# Reading a minibinder interface on a bacterial PIN domain

How can a small helical protein grip a surface where nonpolar side chains lie among charged groups and exposed backbone? Covering the nonpolar parts is favorable, but any polar group that loses its water needs a new partner. This site on a bacterial PIN domain-containing protein poses that problem.

Target sequence: MNGLLLDTHTFLWSLIADEKLSEKAKVLISNPEIPVYVSSVTFWEISLKSALGKLTLSPHTPEDLPAIAEHTMGFLTLPLEVEEAARFYHLPILHKDPFDRMLIWQAISRRLTLVTKDCQFSAYTQYGLSMIW

Starting minibinder: FSEEDKRIARRLLELASQPNTEENRLKTLSYLRRNGIASKRMKKIYLELKDLSFSEIKIRAKEIYEEINQ

A model of the two together, with the target as the first chain:
Amino acid sequence: MNGLLLDTHTFLWSLIADEKLSEKAKVLISNPEIPVYVSSVTFWEISLKSALGKLTLSPHTPEDLPAIAEHTMGFLTLPLEVEEAARFYHLPILHKDPFDRMLIWQAISRRLTLVTKDCQFSAYTQYGLSMIW
Amino acid sequence: FSEEDKRIARRLLELASQPNTEENRLKTLSYLRRNGIASKRMKKIYLELKDLSFSEIKIRAKEIYEEINQ
């Protein structure tokens, strides 16, 4: 019950395409009693994909997004701590995308519920992942 | 107007009653923006208020509260 962690797609959809959120995700993300976190890993993923030409956020740039998350949406930004990152090797490699695995690891480590549409992440529930959509 | 609309309008008025600072203006608007994810009515209110000064938001929050709670 420490709050929600948005995966990268869910974060972007909450900003610019909230019709793509499930009704349950909408209700949870809207609830002012529930802290909603966005990881530094998400901002890194967005910045990398923008540099690669794989993501366009017009009129916003990736560097605008932390302030938008905090000041427009009232979300909390979540740093990736050094020891947290160093312990990532404990998470089994059941999924190829390292950004997704880092978000899963943070959700487990911080006891956050991951808000994600990707049902393939359910392979990690046996390792302590709580997820919702 | 639903009971949830009334609750949100009351909280909006409480937030808008804080001192006139940019920090408090942003807090007030982000409350609406977040509720606008699940509520089309609150999204409409957010769009009306987002470009107003906090002085104007304070006036509008009071009017909105009175309208919703009649």

All structures and outcomes are computed rather than measured, with binding changes reflecting how a structure prediction model rates each interface. Each candidate is made from the best design so far, called the parent, and compared with it. Replacements are always in the binder.

## 1. Tyrosine 31 to asparagine, alanine 38 to leucine

In the binder's second helix, Tyr31 rests on target Pro32, and Ala38 on target Lys26. Does a candidate with asparagine and leucine in their places bind less well than the parent?

No, it is predicted to bind better, and both replacements carry forward. Binder Asn31 still meets Pro32, while Leu38 reaches target Val27. Binder Ser30, Arg34 and Ile37 gain contacts with target Met73, Pro32 and Ile29, respectively. Leucine may bury more nonpolar surface, though neither replacement can be credited alone.

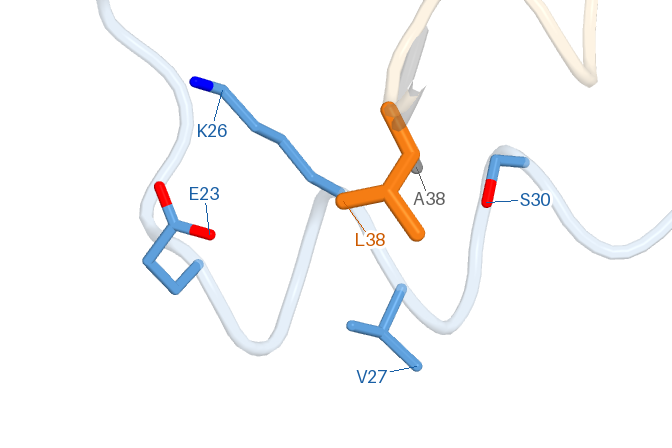
Alanine 38 to leucine beside target Glu23, Lys26, Val27 and Ser30, with the old side chain gray, the new one orange and target residues blue. The close-ups each come from a single predicted structure, whose polar contacts are dashed; the text goes by what most predictions agree on, which may be fewer bonds.

## 2. Arginine 34 to methionine

Binder Arg34, in the second helix, hydrogen-bonds to the backbone of target Ile29, Asn31, Ile34 and Gly74, and lies against target Ser30, Pro32, Met73 and Phe75. Is the methionine version a better binder?

No, it is predicted to be far poorer, and the parent stays. No reliable bound arrangement emerges. Methionine is long and flexible but cannot donate arginine's hydrogen bonds, which probably anchor the helix.

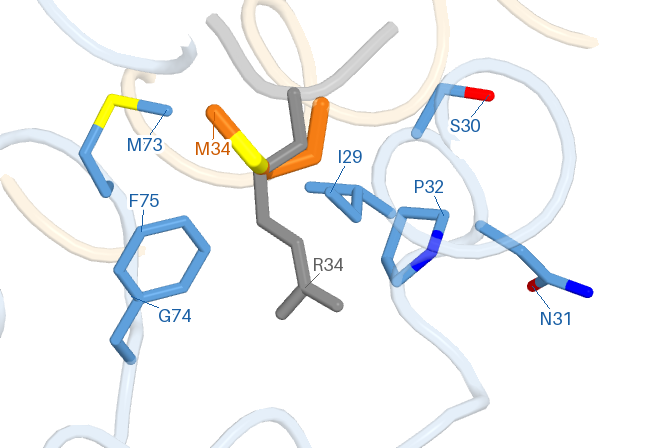
Arginine 34 to methionine, laid onto the parent's pose near target Ile29, Asn31 and Gly74.

## 3. Arginine 34 to histidine, tyrosine 46 to threonine

Binder Arg34 bonds to the target backbone, while Tyr46, in the third helix, only grazes target Thr72. Should a candidate with histidine and threonine here take priority?

No, predicted binding falls steeply. The model cannot place this candidate with confidence. Histidine is probably too short to span arginine's partners, although the threonine's share is unknown.

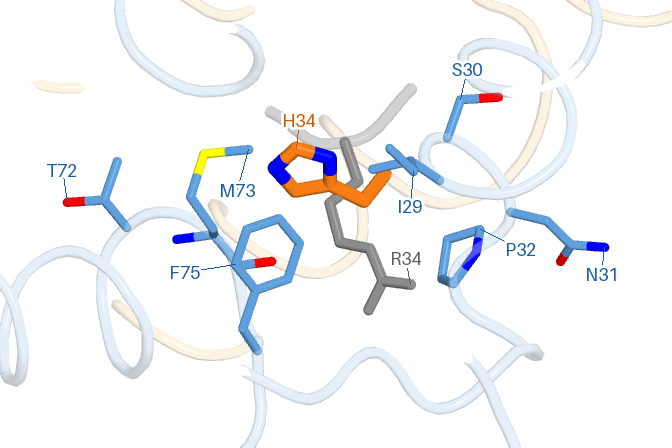
Arginine 34 to histidine, laid onto the parent's pose near target Ile29, Asn31 and Met73.

## 4. Asparagine 35 to tryptophan

Binder Asn35, in the second helix, just brushes target Ser30 and Pro32. Is binding better with tryptophan, or not?

It is predicted to be far better, and this candidate becomes the parent. Trp35 settles against target Pro32. A broad aromatic face suits a proline ring, which plausibly explains the gain.

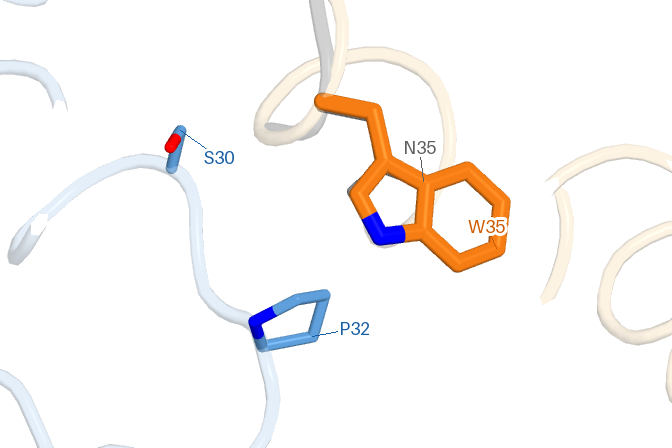
Asparagine 35 to tryptophan beside target Ser30 and Pro32.

## 5. Arginine 34 and isoleucine 37 to asparagine

Binder Arg34 holds the target backbone, and Ile37, a helical turn away, touches target Lys26, Ile29 and Ser30. Does asparagine at both positions weaken binding?

Yes, modelled binding is much weaker, so the parent remains. No dependable complex is found. Short amides likely supply neither arginine's reach nor isoleucine's nonpolar surface, but the effects cannot be separated.

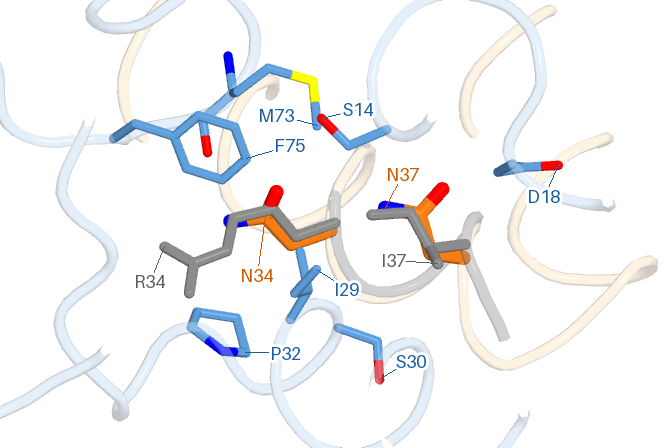
Arginine 34 and isoleucine 37 to asparagine, overlaid on the parent's pose near target Ile29, Ser30 and Met73.

## 6. Arginine 33 to isoleucine

Binder Arg33, also in the second helix, hydrogen-bonds to the backbone of target Ser14 and Leu15 and leans on target Thr72 and Met73. Does isoleucine make a better binder?

No, it is expected to make a far poorer one. Its position on the target is uncertain. Isoleucine gives up the hydrogen bonds, and its short, branched shape may cover too little surface to compensate.

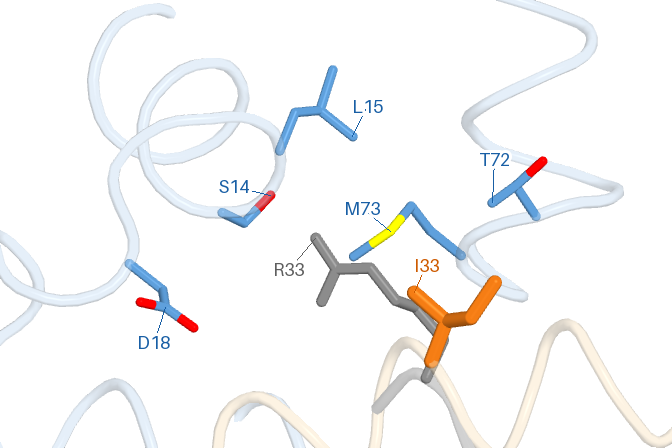
Arginine 33 to isoleucine near target Ser14, Leu15, Thr72 and Met73.

## 7. Arginine 33 to leucine, leucine 38 to glutamine

Binder Arg33 spans from target Ser14 and Leu15 to Thr72 and Met73, while binder Leu38 covers target Lys26 and Val27. Is a candidate with leucine and glutamine here worth prioritizing?

No, computed binding drops sharply. The model offers no trustworthy placement. Leucine may lack the reach needed at position 33, and glutamine may suit target Val27 poorly, but either could dominate.

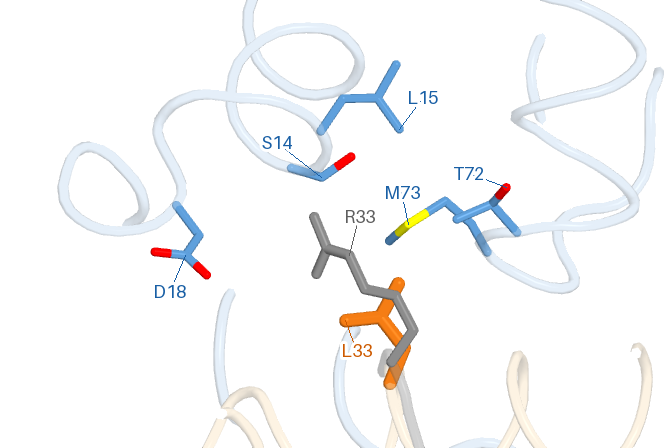
Arginine 33 to leucine, overlaid on the parent's pose near target Ser14, Leu15 and Met73.

## 8. Leucine 29 to arginine, arginine 34 to aspartate

Binder Leu29, in the second helix, has no lasting target contact, whereas Arg34 bonds to the target backbone. Is binding better with arginine at 29 and aspartate at 34?

No, it is predicted to be far worse. No convincing complex forms in the model. Negative aspartate probably faces backbone oxygens unfavorably, and an arginine elsewhere on the helix does not rescue it.

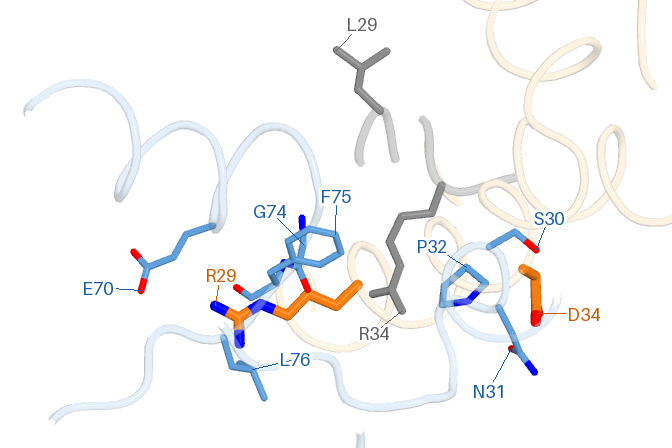
Arginine 34 to aspartate and leucine 29 to arginine, laid onto the parent's pose near target Asn31, Glu70 and Gly74.

## 9. Asparagine 31 to phenylalanine, glutamate 63 to lysine

Binder Asn31 touches target Pro32, while Glu63, in the fourth helix, has no regular target partner. With phenylalanine and lysine there, does the candidate bind less well?

Yes, far less well in the prediction, and the parent stays. Phe31 still touches Pro32, but binder Arg34 loses its contact with that proline. Binder Arg11 gains a salt bridge to target Glu33. The ring may disturb Arg34, though these contacts do not explain so large a fall.

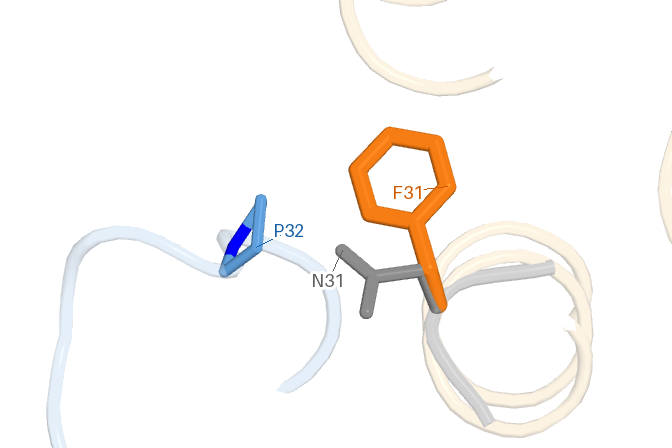
Asparagine 31 to phenylalanine beside target Pro32.

## 10. Arginine 33 to methionine

Binder Arg33 combines backbone bonds to target Ser14 and Leu15 with packing against Thr72 and Met73. Is the methionine version better than the parent?

No, it is a poorer binder as modelled. Met33 keeps the packing but loses the hydrogen bonds. Its unbranched chain probably imitates arginine's stem, which would explain a milder loss than with isoleucine.

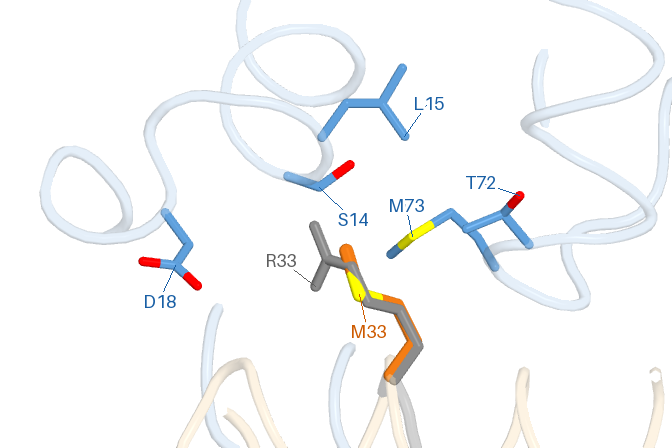
Arginine 33 to methionine near target Ser14, Leu15, Thr72 and Met73.

## 11. Asparagine 31 to phenylalanine

Binder Asn31 sits against target Pro32. Should phenylalanine here, on its own, be a priority?

No, predicted binding falls. Phe31 meets Pro32 and binder Ile37 gains target Met73, but binder Arg34 again loses touch with Pro32, suggesting that the ring crowds this corner. The fall is smaller than in candidate 9, so Lys63 may have added a cost there.

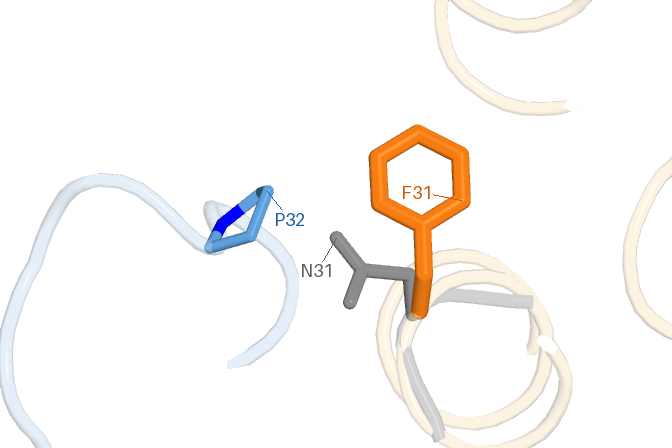
Asparagine 31 to phenylalanine, shown with target Pro32.

## 12. Arginine 33 to phenylalanine, tryptophan 35 to glutamine

Binder Arg33 contacts target Ser14, Leu15, Thr72 and Met73, and binder Trp35 covers target Pro32. Is binding better after these replacements, or not?

It is not: computed binding is worse. Phe33 trades the backbone bonds for packing against Leu15, while keeping Thr72 and Met73. Gln35 only skims target Ser30 and Pro32. Binder Arg34 adds packing against target Gly74, and binder Ile37 loses target Ile29. Given candidate 4, removing tryptophan is the likelier cause.

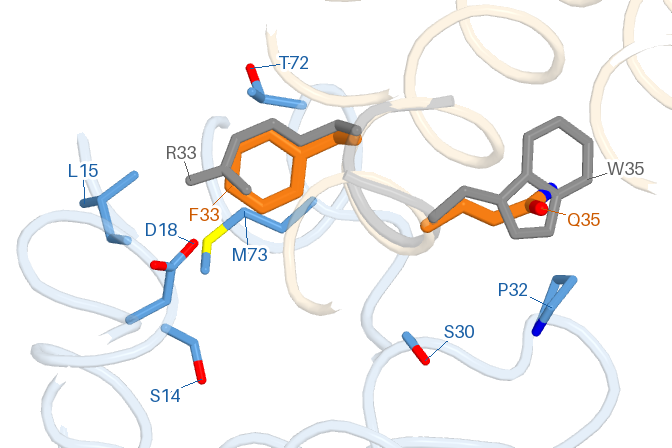
Arginine 33 to phenylalanine and tryptophan 35 to glutamine near target Leu15, Pro32 and Met73.

## 13. Serine 30 to tyrosine

Binder Ser30, in the second helix, lies against target Met73. Does the tyrosine candidate bind less well than the parent?

Yes, its predicted binding is far weaker. The model settles on no clear pose. There may be too little room for a large ring between the helix and the target.

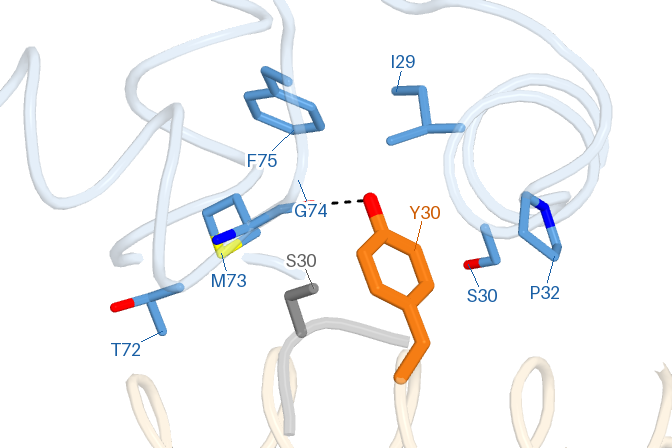
Serine 30 to tyrosine, laid onto the parent's pose near target Pro32, Met73 and Gly74.

## 14. Asparagine 31 and arginine 33 to phenylalanine

Binder Asn31 meets target Pro32, and Arg33 bridges the target's Ser14 and Leu15 backbone to Thr72 and Met73. Does phenylalanine at both positions give a better binder?

No, candidate and parent are predicted to be on par, and the parent is kept. Phe31 touches Pro32, Phe33 rests on Leu15, Thr72 and Met73, and binder Ile37 loses target Ile29. Since Phe31 alone is unfavorable, Phe33 appears to offset its cost.

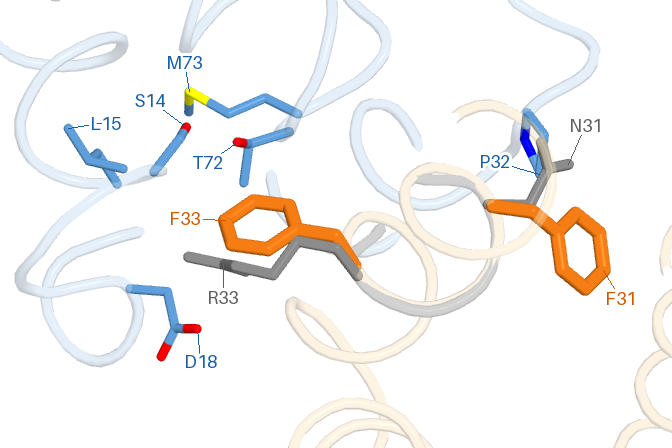
Asparagine 31 and arginine 33 to phenylalanine near target Leu15, Pro32, Thr72 and Met73.

## 15. Arginine 34 to valine, isoleucine 37 to glutamine

Binder Arg34 bonds to the target backbone, and Ile37 lies along target Lys26, Ile29 and Ser30. Should the valine and glutamine candidate move up the queue?

No, expected binding falls greatly. No credible placement results. Valine's side chain cannot form hydrogen bonds, and losing arginine could account for the outcome whatever glutamine contributes.

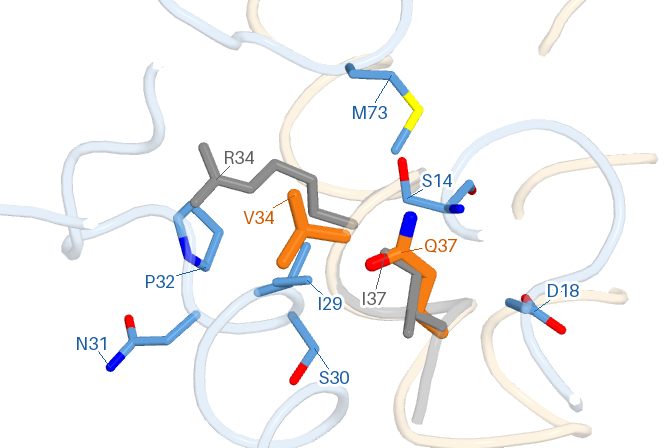
Arginine 34 to valine and isoleucine 37 to glutamine, overlaid on the parent's pose near target Ile29, Ser30 and Asn31.

## 16. Arginine 33 to phenylalanine, arginine 60 to lysine

Binder Arg33 contacts target Ser14, Leu15, Thr72 and Met73, while Arg60, in the fourth helix, makes no consistent target contact. Is binding better with phenylalanine and lysine?

Yes, predicted binding is better, and both replacements are kept. Phe33 lies against Leu15, Thr72 and Met73. Binder Arg34 adds packing against target Gly74, while binder Ile37 loses target Ile29. The ring probably buries enough nonpolar surface to repay the lost hydrogen bonds, consistent with candidate 14, though a contribution from Lys60 cannot be excluded.

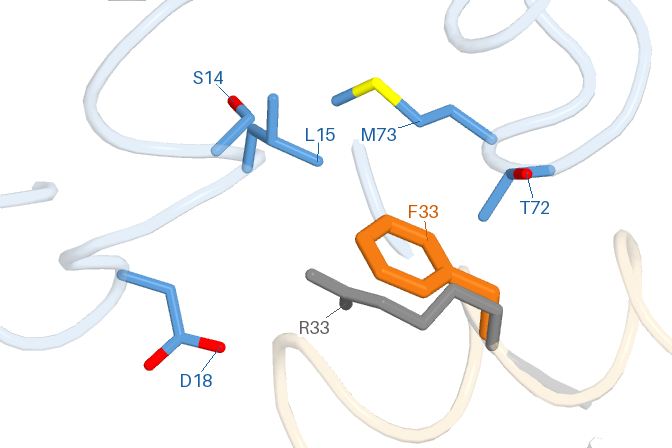
Arginine 33 to phenylalanine near target Ser14, Leu15, Thr72 and Met73.

## What this target wants

Candidate 16 is the best overall, with a confidently modelled interface and far better predicted binding than the start. It carries Asn31, Phe33, Trp35, Leu38 and Lys60.

Final sequence: FSEEDKRIARRLLELASQPNTEENRLKTLSNLFRWGILSKRMKKIYLELKDLSFSEIKIKAKEIYEEINQ

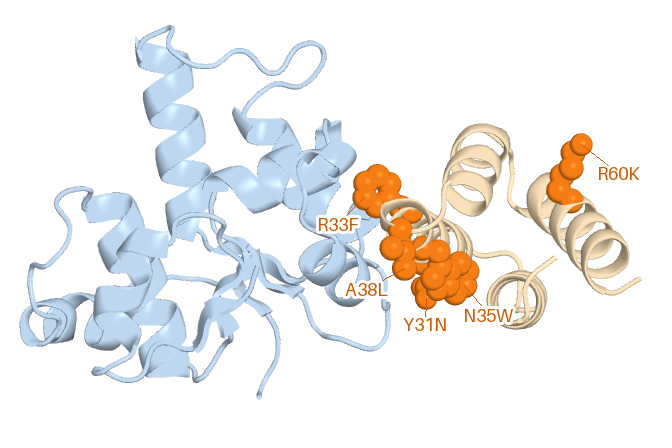
The final complex, with the target pale blue, the binder pale orange and side chains that differ from the start as orange spheres.

The predictions favor an interface carried by the binder's second helix, with Arg34 hydrogen-bonding to the target backbone. Beside it, they favor aromatic rings: Trp35 on target Pro32, and probably Phe33 across target Leu15, Thr72 and Met73. Nonpolar Ile37 and Leu38 cover the stretch at target Lys26 and Val27, though neither is tested alone. Binder Leu26 on target His71 and the salt bridge from binder Lys43 to target Asp18 are present but never varied.

Above all, the predictions argue against replacing binder Arg34. They also disfavor aliphatic side chains at binder position 33, especially branched ones, and amides at 35. At binder positions 30 and 31, they favor compact serine and asparagine over bulky rings.